Student: The target is a DUF2795 domain-containing protein from Cupriavidus: MADSKPQAPSGSPDPTALQKALKGLDYPATRGALISTARDNHADDHIINALMRIPEQNYEGFTQVSEAVAAHQGDPAR

The starting nanobody, numbered sequentially along its chain, is: QVKLEESGGGLVQAGRSLRLSCAASEHLSDFFEVGWFRQAPGKERESVAVILWDYDDRSYADSVKGRFTISRDNAKKTLYLQMNSLKPEDTAVYYCAALRRGSSGKFSWGQGTQVTVSS

The two are predicted to dock like this:
């Protein structure tokens, strides 16, 4: 369980790799636009799966995306 | 350029139901995401219910979970939104939208259909 340390939780993608996966995206963006862009940029399934877990909402920028990914990584809550 | 046409909006009392339809000019399977969005006066447009086609993933805004159901009929090129237990807060223009693969996040939008829920 990755409840003790946010900096290295199991299943969390590297923020640099996540940022690269979202290159070219205009914000604000929906969850689907994030996922579509990551697929277009040939992101690993690990990144795609992490994006699938975040809430359905508008994302105003990469910081908000990265925080949402970290908050919902490893949890099946979606 | 896909054409999307919403129908089924109207005035309805709180607690009642409406069903929205969106007729598309091509099969929904051509898109990565199809869904319903809404915009209330003075607010930003928000997603309501979406399907990520390649994942058969249906996702809902927290405010509508348990009350709204998205469905589709690809053969008829039609997307649906069943809206039950409507509340005045659901009052908005509802838009059908579709996102192509490779489009850099750019949706195509319908013209919208007004839903007004009176108490």
């Amino acid at each position: 369980m990755a409840d003790s340390k946010p900096q290295a939780p199991s299943g969390s993608p590297d923020p640099t790799a996540l940022q690269k996966a979202l290159k070219g995206l205009d914000y604000p963006a929906t969850r689907g636009a994030l996922i579509s862009t990551a697929r277009d940029n040939h992101a690993d399934d690990h990144i795609i799966n992490a994006l699938m877990r975040i809430p359905e909402q508008n994302y105003e920028g990469f910081t908000q995306v990265s925080e949402a990914v970290a908050a919902h990584q490893g949890d099946p809550a979606r | 350029q896909v054409k999307l046409e919403e129908s089924g909006g109207g005035l309805v009392q709180a607690g009642r139901s409406l069903r929205l339809s969106c007729a598309a000019s091509e099969h929904l399977s051509d898109f990565f995401e199809v869904g319903w969005f809404r915009q209330a006066p003075g607010k930003e447009r928000e997603s309501v219910a979406v399907i990520l086609w390649d994942y058969d993933d249906r996702s809902y805004a927290d405010s509508v979970k348990g009350r709204f159901t998205i469905s589709r009929d690809n053969a008829k090129k039609t997307l649906y939104l069943q809206m039950n237990s409507l509340k005045p807060e659901d009052t908005a223009v509802y838009y059908c939208a579709a996102l192509r693969r490779g489009s850099s996040g750019k949706f195509s939008w319908g013209q919208g259909t007004q839903v007004t829920v009176s108490s």

All structures and outcomes here are computed predictions, untested by experiment.

The first mutant is D54->Q/D57->M/S59->N/G105->M. In the binder's CDR2, D54 forms a salt bridge with target R39, D57 pairs with R31 and rests against M52, and S59 hydrogen-bonds to E56. G105, in CDR3, grazes target A33 and T37. What happens?

Tutor: It is predicted to bind much more weakly, with no reliable placement on the target. Removing the acidic partners of the target's arginines could be costly, but the four mutations cannot be judged separately. The starting design remains our reference.

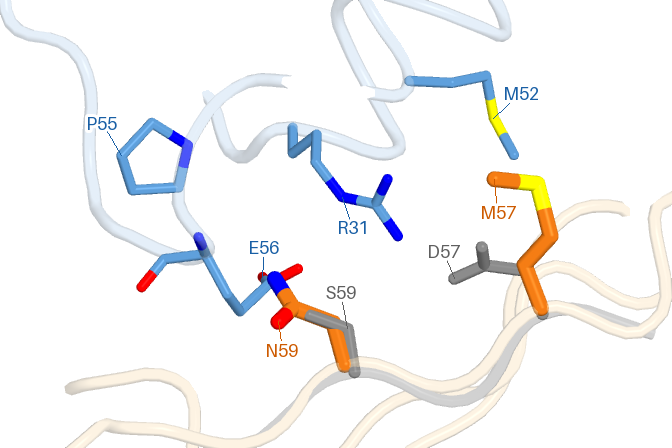
S59->N and D57->M are overlaid on the reference pose near target R31, M52 and E56, with old side chains gray, new ones orange and target residues blue. The close-ups each come from a single predicted structure, whose polar contacts are dashed; the text counts only contacts that most of the models share.

Student: What about G105->A alone, at that light contact with target A33 and T37?

Tutor: Predicted binding is far weaker, and the pose is uncertain. Glycine allows backbone shapes that alanine disfavors, which may matter in this version of the loop, though its faint contacts explain little.

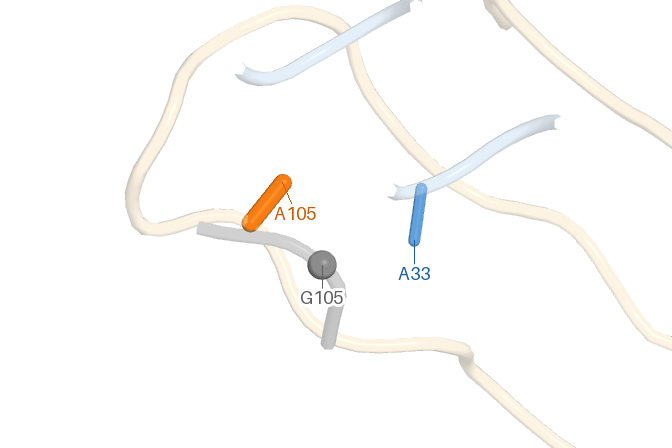
G105->A is overlaid on the reference pose beside target A33.

Student: Binder F32, in CDR1, lies against target G32, I35, S36 and R39. How does F32->N fare?

Tutor: It is expected to bind much more weakly, and no dependable pose emerges. A broad ring can cover that stretch of helix, which a small polar amide probably cannot.

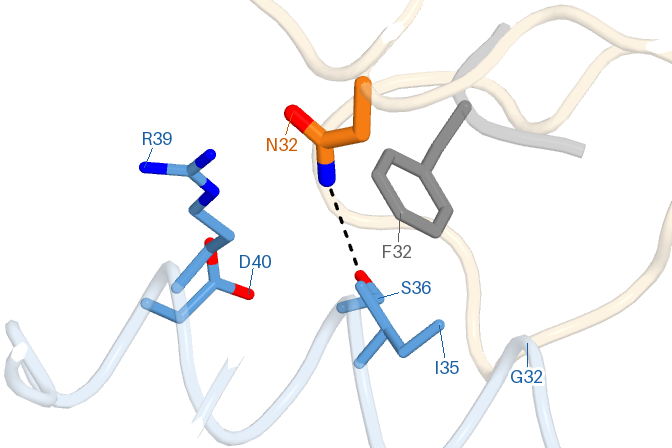
F32->N is shown with target G32, I35, S36 and R39.

Student: Next is V50->H in CDR2, where the valine only brushes target E56.

Tutor: This mutant is predicted to bind much more tightly and becomes the reference. H50 sits against E56. Elsewhere, binder E33 gains a hydrogen bond to target T30 and a contact with G32, while binder L52 moves from target M52 to G32. A larger, polar ring plausibly suits the glutamate better and helps seat the neighboring residues.

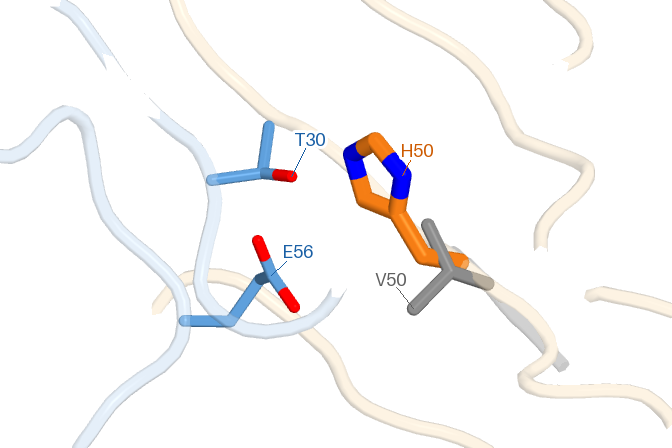
V50->H is shown with target T30 and E56.

Student: With H50 in place, what does S104->T do? That CDR3 serine skims target L25 and T37.

Tutor: Predicted binding is about the same, so the reference stays. T104 just reaches target D26. The position seems too peripheral for an extra methyl group to matter.

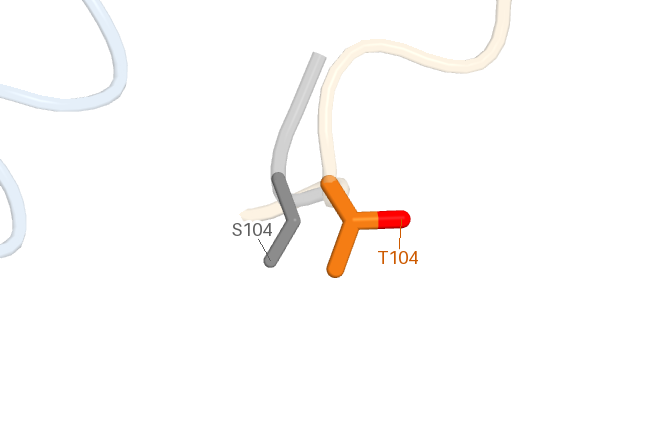
S104->T is shown with no target residue close enough to draw.

Student: Consider L52->F/D57->S/L99->F/S104->R. Binder L52 touches target G32, D57 meets R31 and M52, L99 rests on A33, and S104 skims L25 and T37.

Tutor: The prediction is much weaker binding, without a trustworthy pose. Phenylalanines might crowd the close approach to target G32 and A33, and serine cannot form the salt bridge. Any of the four could contribute.

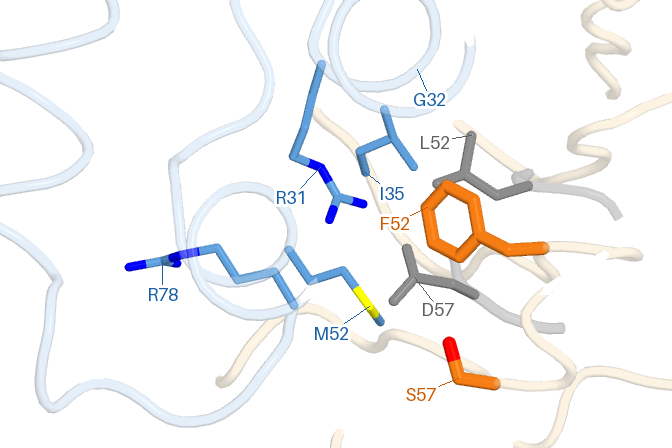
L52->F and D57->S are shown with target R31, G32, I35 and M52.

Student: In CDR2, Y55 lies across target I35, R39 and M52. And Y55->L?

Tutor: That is predicted to bind far more weakly. L55 keeps only the contact with M52, and a new hydrogen bond from binder S47 to target N58 does not compensate. Leucine is hydrophobic, but apparently lacks the reach and flat face needed to span this patch.

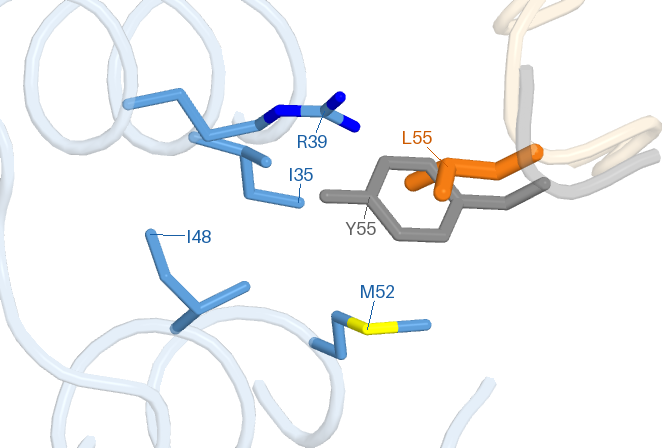
Y55->L is shown with target I35, R39, I48 and M52.

Student: D57->F puts a ring in place of the aspartate that pairs with target R31 and touches M52. What follows?

Tutor: Much weaker binding is predicted, and the binder's position is unresolved. Phenylalanine could in principle suit a methionine neighbor, but it adds bulk and removes the charge that complements R31.

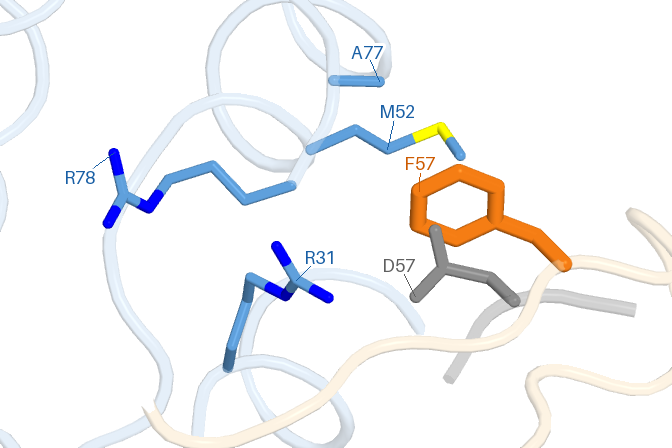
D57->F is shown with target R31, M52 and R78.

Student: Now L52->F/S59->T/R100->Q/S103->G. In the reference, binder L52 touches target G32, and S59 hydrogen-bonds to both R31 and E56. In CDR3, R100 grazes target S36 and S103 grazes D40.

Tutor: This combination is expected to bind much more weakly and yields no credible pose. Extra bulk at 52 or branching at 59 might disturb a close fit, but neither is isolated from the CDR3 changes.

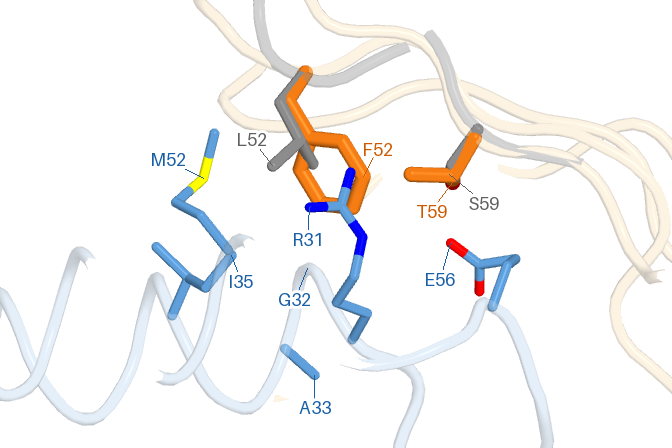
L52->F and S59->T are overlaid on the reference pose near target R31, G32 and E56.

Student: How about F32->Q/D54->W/D57->T/K106->T? Binder F32 covers target G32, I35 and S36, the aspartates pair with R39 and R31, and K106 lightly touches D26.

Tutor: Binding is predicted to be far weaker, with the pose again uncertain. The mutant gives up an aromatic contact and the acidic partners of both arginines, so there are several plausible causes.

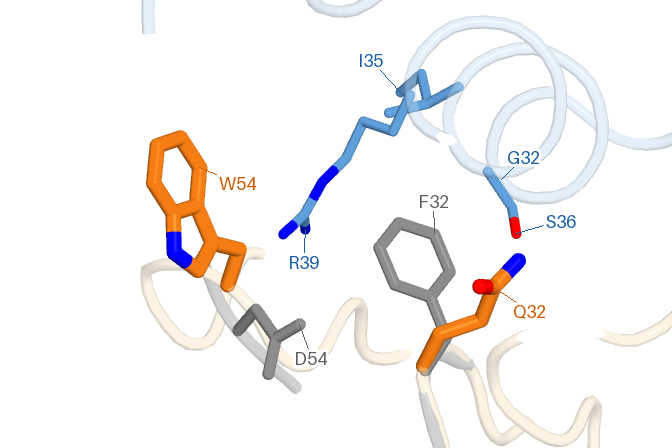
F32->Q and D54->W are overlaid on the reference pose near target G32, I35, S36 and R39.

Student: Then there is H50->V/W53->T/Y55->F/S103->I. Binder H50 sits against target E56, W53 has no lasting contact, Y55 spans I35, R39 and M52, and S103 brushes D40.

Tutor: It is predicted to bind much more weakly and cannot be placed with confidence. Undoing the favorable V50->H is a likely contributor. We cannot tell from this whether Y55 needs its hydroxyl.

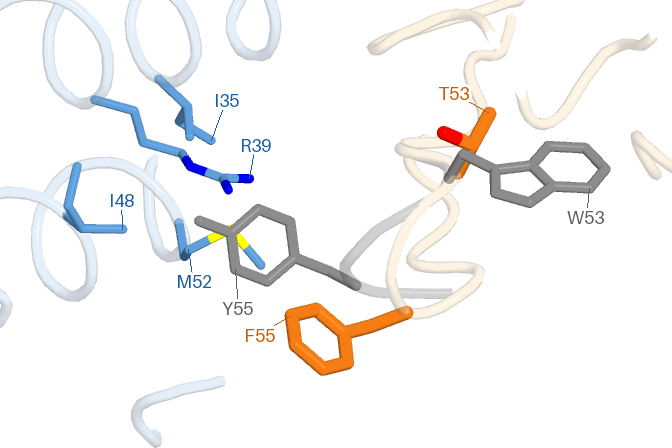
Y55->F and W53->T are shown with target I35, R39, I48 and M52.

Student: What does S59->N do by itself, given the serine's hydrogen bonds to target R31 and E56?

Tutor: Predicted binding weakens greatly. N59 still touches both residues but hydrogen-bonds to neither. Being polar is apparently not enough: serine's short hydroxyl seems to fit between them in a way the longer amide does not.

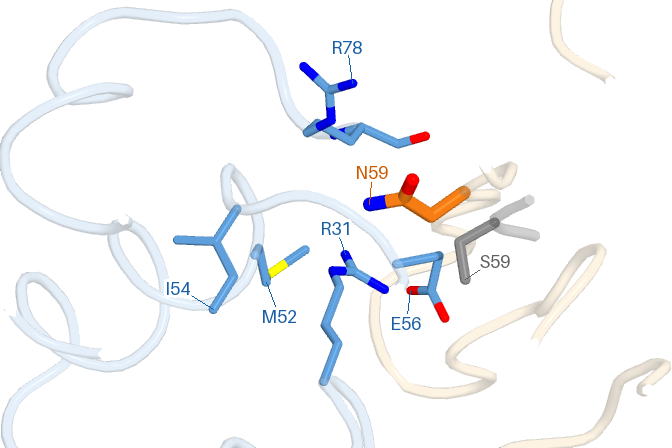
S59->N is shown with target R31, M52 and E56.

Student: And Y55->I, at the tyrosine covering target I35, R39 and M52?

Tutor: It too is expected to bind far more weakly, this time with no reliable pose. Together with the leucine result, that suggests a compact aliphatic side chain cannot stand in for the tyrosine.

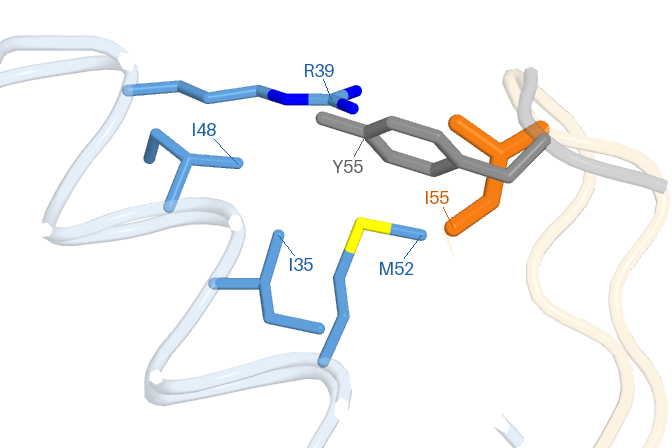
Y55->I is shown with target I35, R39, I48 and M52.

Student: Binder L52 rests against target G32. What comes of L52->P?

Tutor: The mutant is predicted to bind much more weakly. P52 has no lasting target contact, and binder E33 loses its hydrogen bond to T30 and its contact with G32. Proline is shorter and constrains the backbone, so the disruption probably spreads beyond its own site.

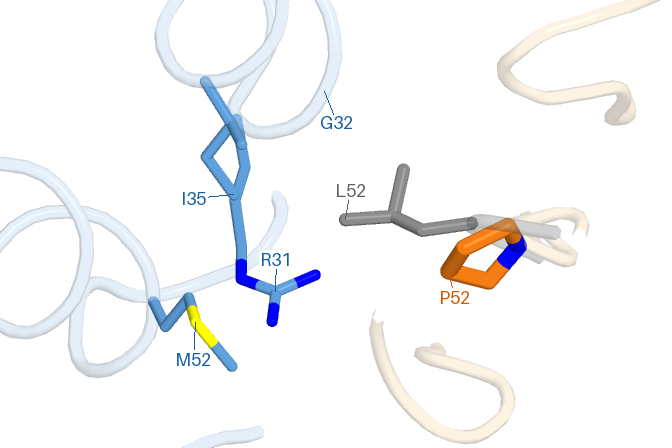
L52->P is shown with target R31, G32, I35 and M52.

Student: D57->E lengthens the acidic side chain that meets target R31 and M52. How does it compare?

Tutor: It is predicted to bind more weakly. E57 keeps the salt bridge and the M52 contact and also touches target R78, but binder L52 loses contact with G32. The extra methylene may nudge CDR2 out of place, so length seems to matter as well as charge.

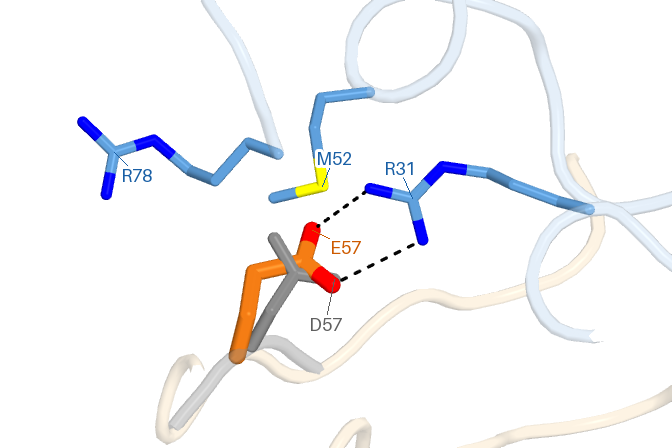
D57->E is shown with target R31, M52 and R78.

Student: Next is R58->I/G102->H/S104->A/G105->A. Binder R58 makes no steady contact. The others touch the target only lightly: G102 at S36 and D40, S104 at L25 and T37, and G105 at A33 and T37.

Tutor: This one is predicted to bind more tightly, and all four mutations enter the reference. H102 lies against target D40 and hydrogen-bonds to it. A105 grazes L25, A33 and T37, while I58 and A104 have no steady contacts. The histidine's new bond is an appealing explanation, but no mutant isolates it. G105->A alone was strongly unfavorable in the starting design, so its effect may depend on its surroundings.

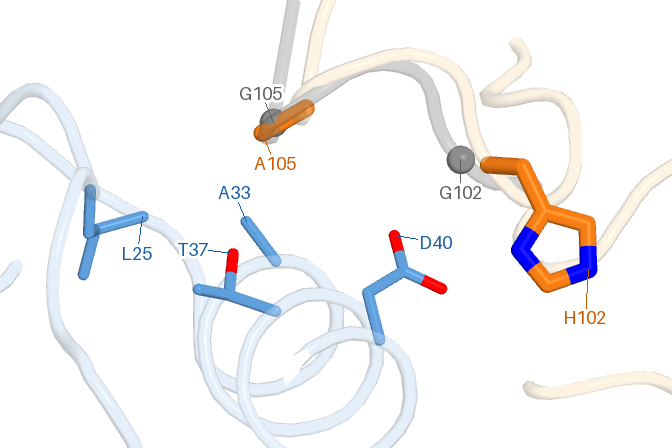
G102->H and G105->A are shown with target L25, A33, T37 and D40.

Student: On that new reference, what about W53->I? This CDR2 tryptophan has no steady contact with the target.

Tutor: Tighter binding is predicted, and this mutant becomes the reference. I53 makes no steady contact either, so the contacts do not explain the gain. An indirect effect on the loop's shape is possible.

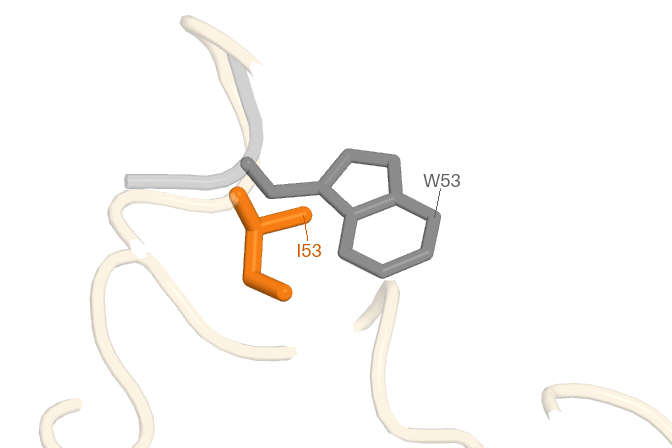
W53->I is shown with no target residue close enough to draw.

Student: Binder F107, in CDR3, presses against target T30. What does F107->H do?

Tutor: Predicted binding is essentially unchanged, so the reference keeps F107. H107 only brushes T30, binder S47 gains a contact with target Q57, and binder L52 loses its contact with G32. These small shifts may offset one another.

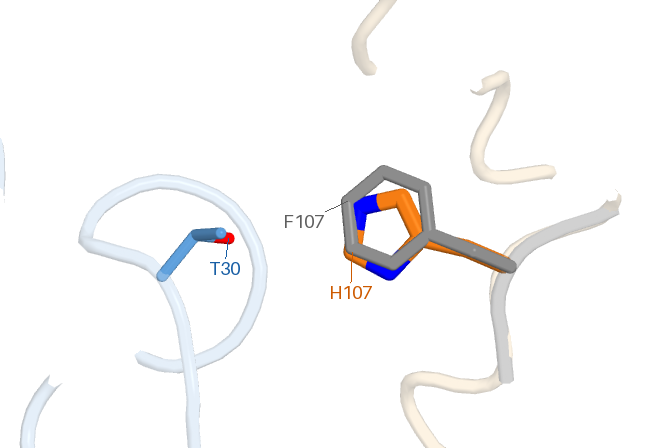
F107->H is shown with target T30.

Student: Which design is best overall?

Tutor: The one carrying V50->H/W53->I/R58->I/G102->H/S104->A/G105->A. It has a confidently modelled interface and is predicted to bind much more tightly than the starting design.

Its sequence is: QVKLEESGGGLVQAGRSLRLSCAASEHLSDFFEVGWFRQAPGKERESVAHILIDYDDISYADSVKGRFTISRDNAKKTLYLQMNSLKPEDTAVYYCAALRRHSAAKFSWGQGTQVTVSS

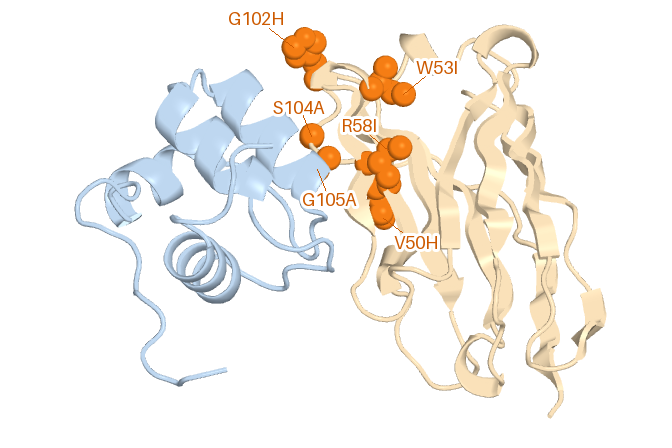
The final complex shows the target in pale blue and the binder in pale orange, with side chains that differ from the start as orange spheres.

Student: So what does this target want from a binder?

Tutor: The predictions favor broad rings over its helical surface: binder F32 on target G32, I35 and S36, and Y55 across I35, R39 and M52. Binder L52 and L99 add hydrophobic contacts at target G32 and A33, while E33, F37 and F107 gather around T30.

They also favor well-fitted partners for the target's charges. In the final model, binder D57 pairs with R31 and R78, and D54 with R39, though 54 was never changed alone. A small hydroxyl at binder 59 links target R31 and E56. Histidine suits binder 50, beside E56, and possibly 102, beside D40, where it came with other mutations.

The predictions argue against a small polar residue at binder 32, leucine or isoleucine at 55, proline at 52, asparagine at 59, and a ring or longer acid at 57. Positions 104 and 107 appear more forgiving, and 53 shows that a residue can matter without steadily touching the target.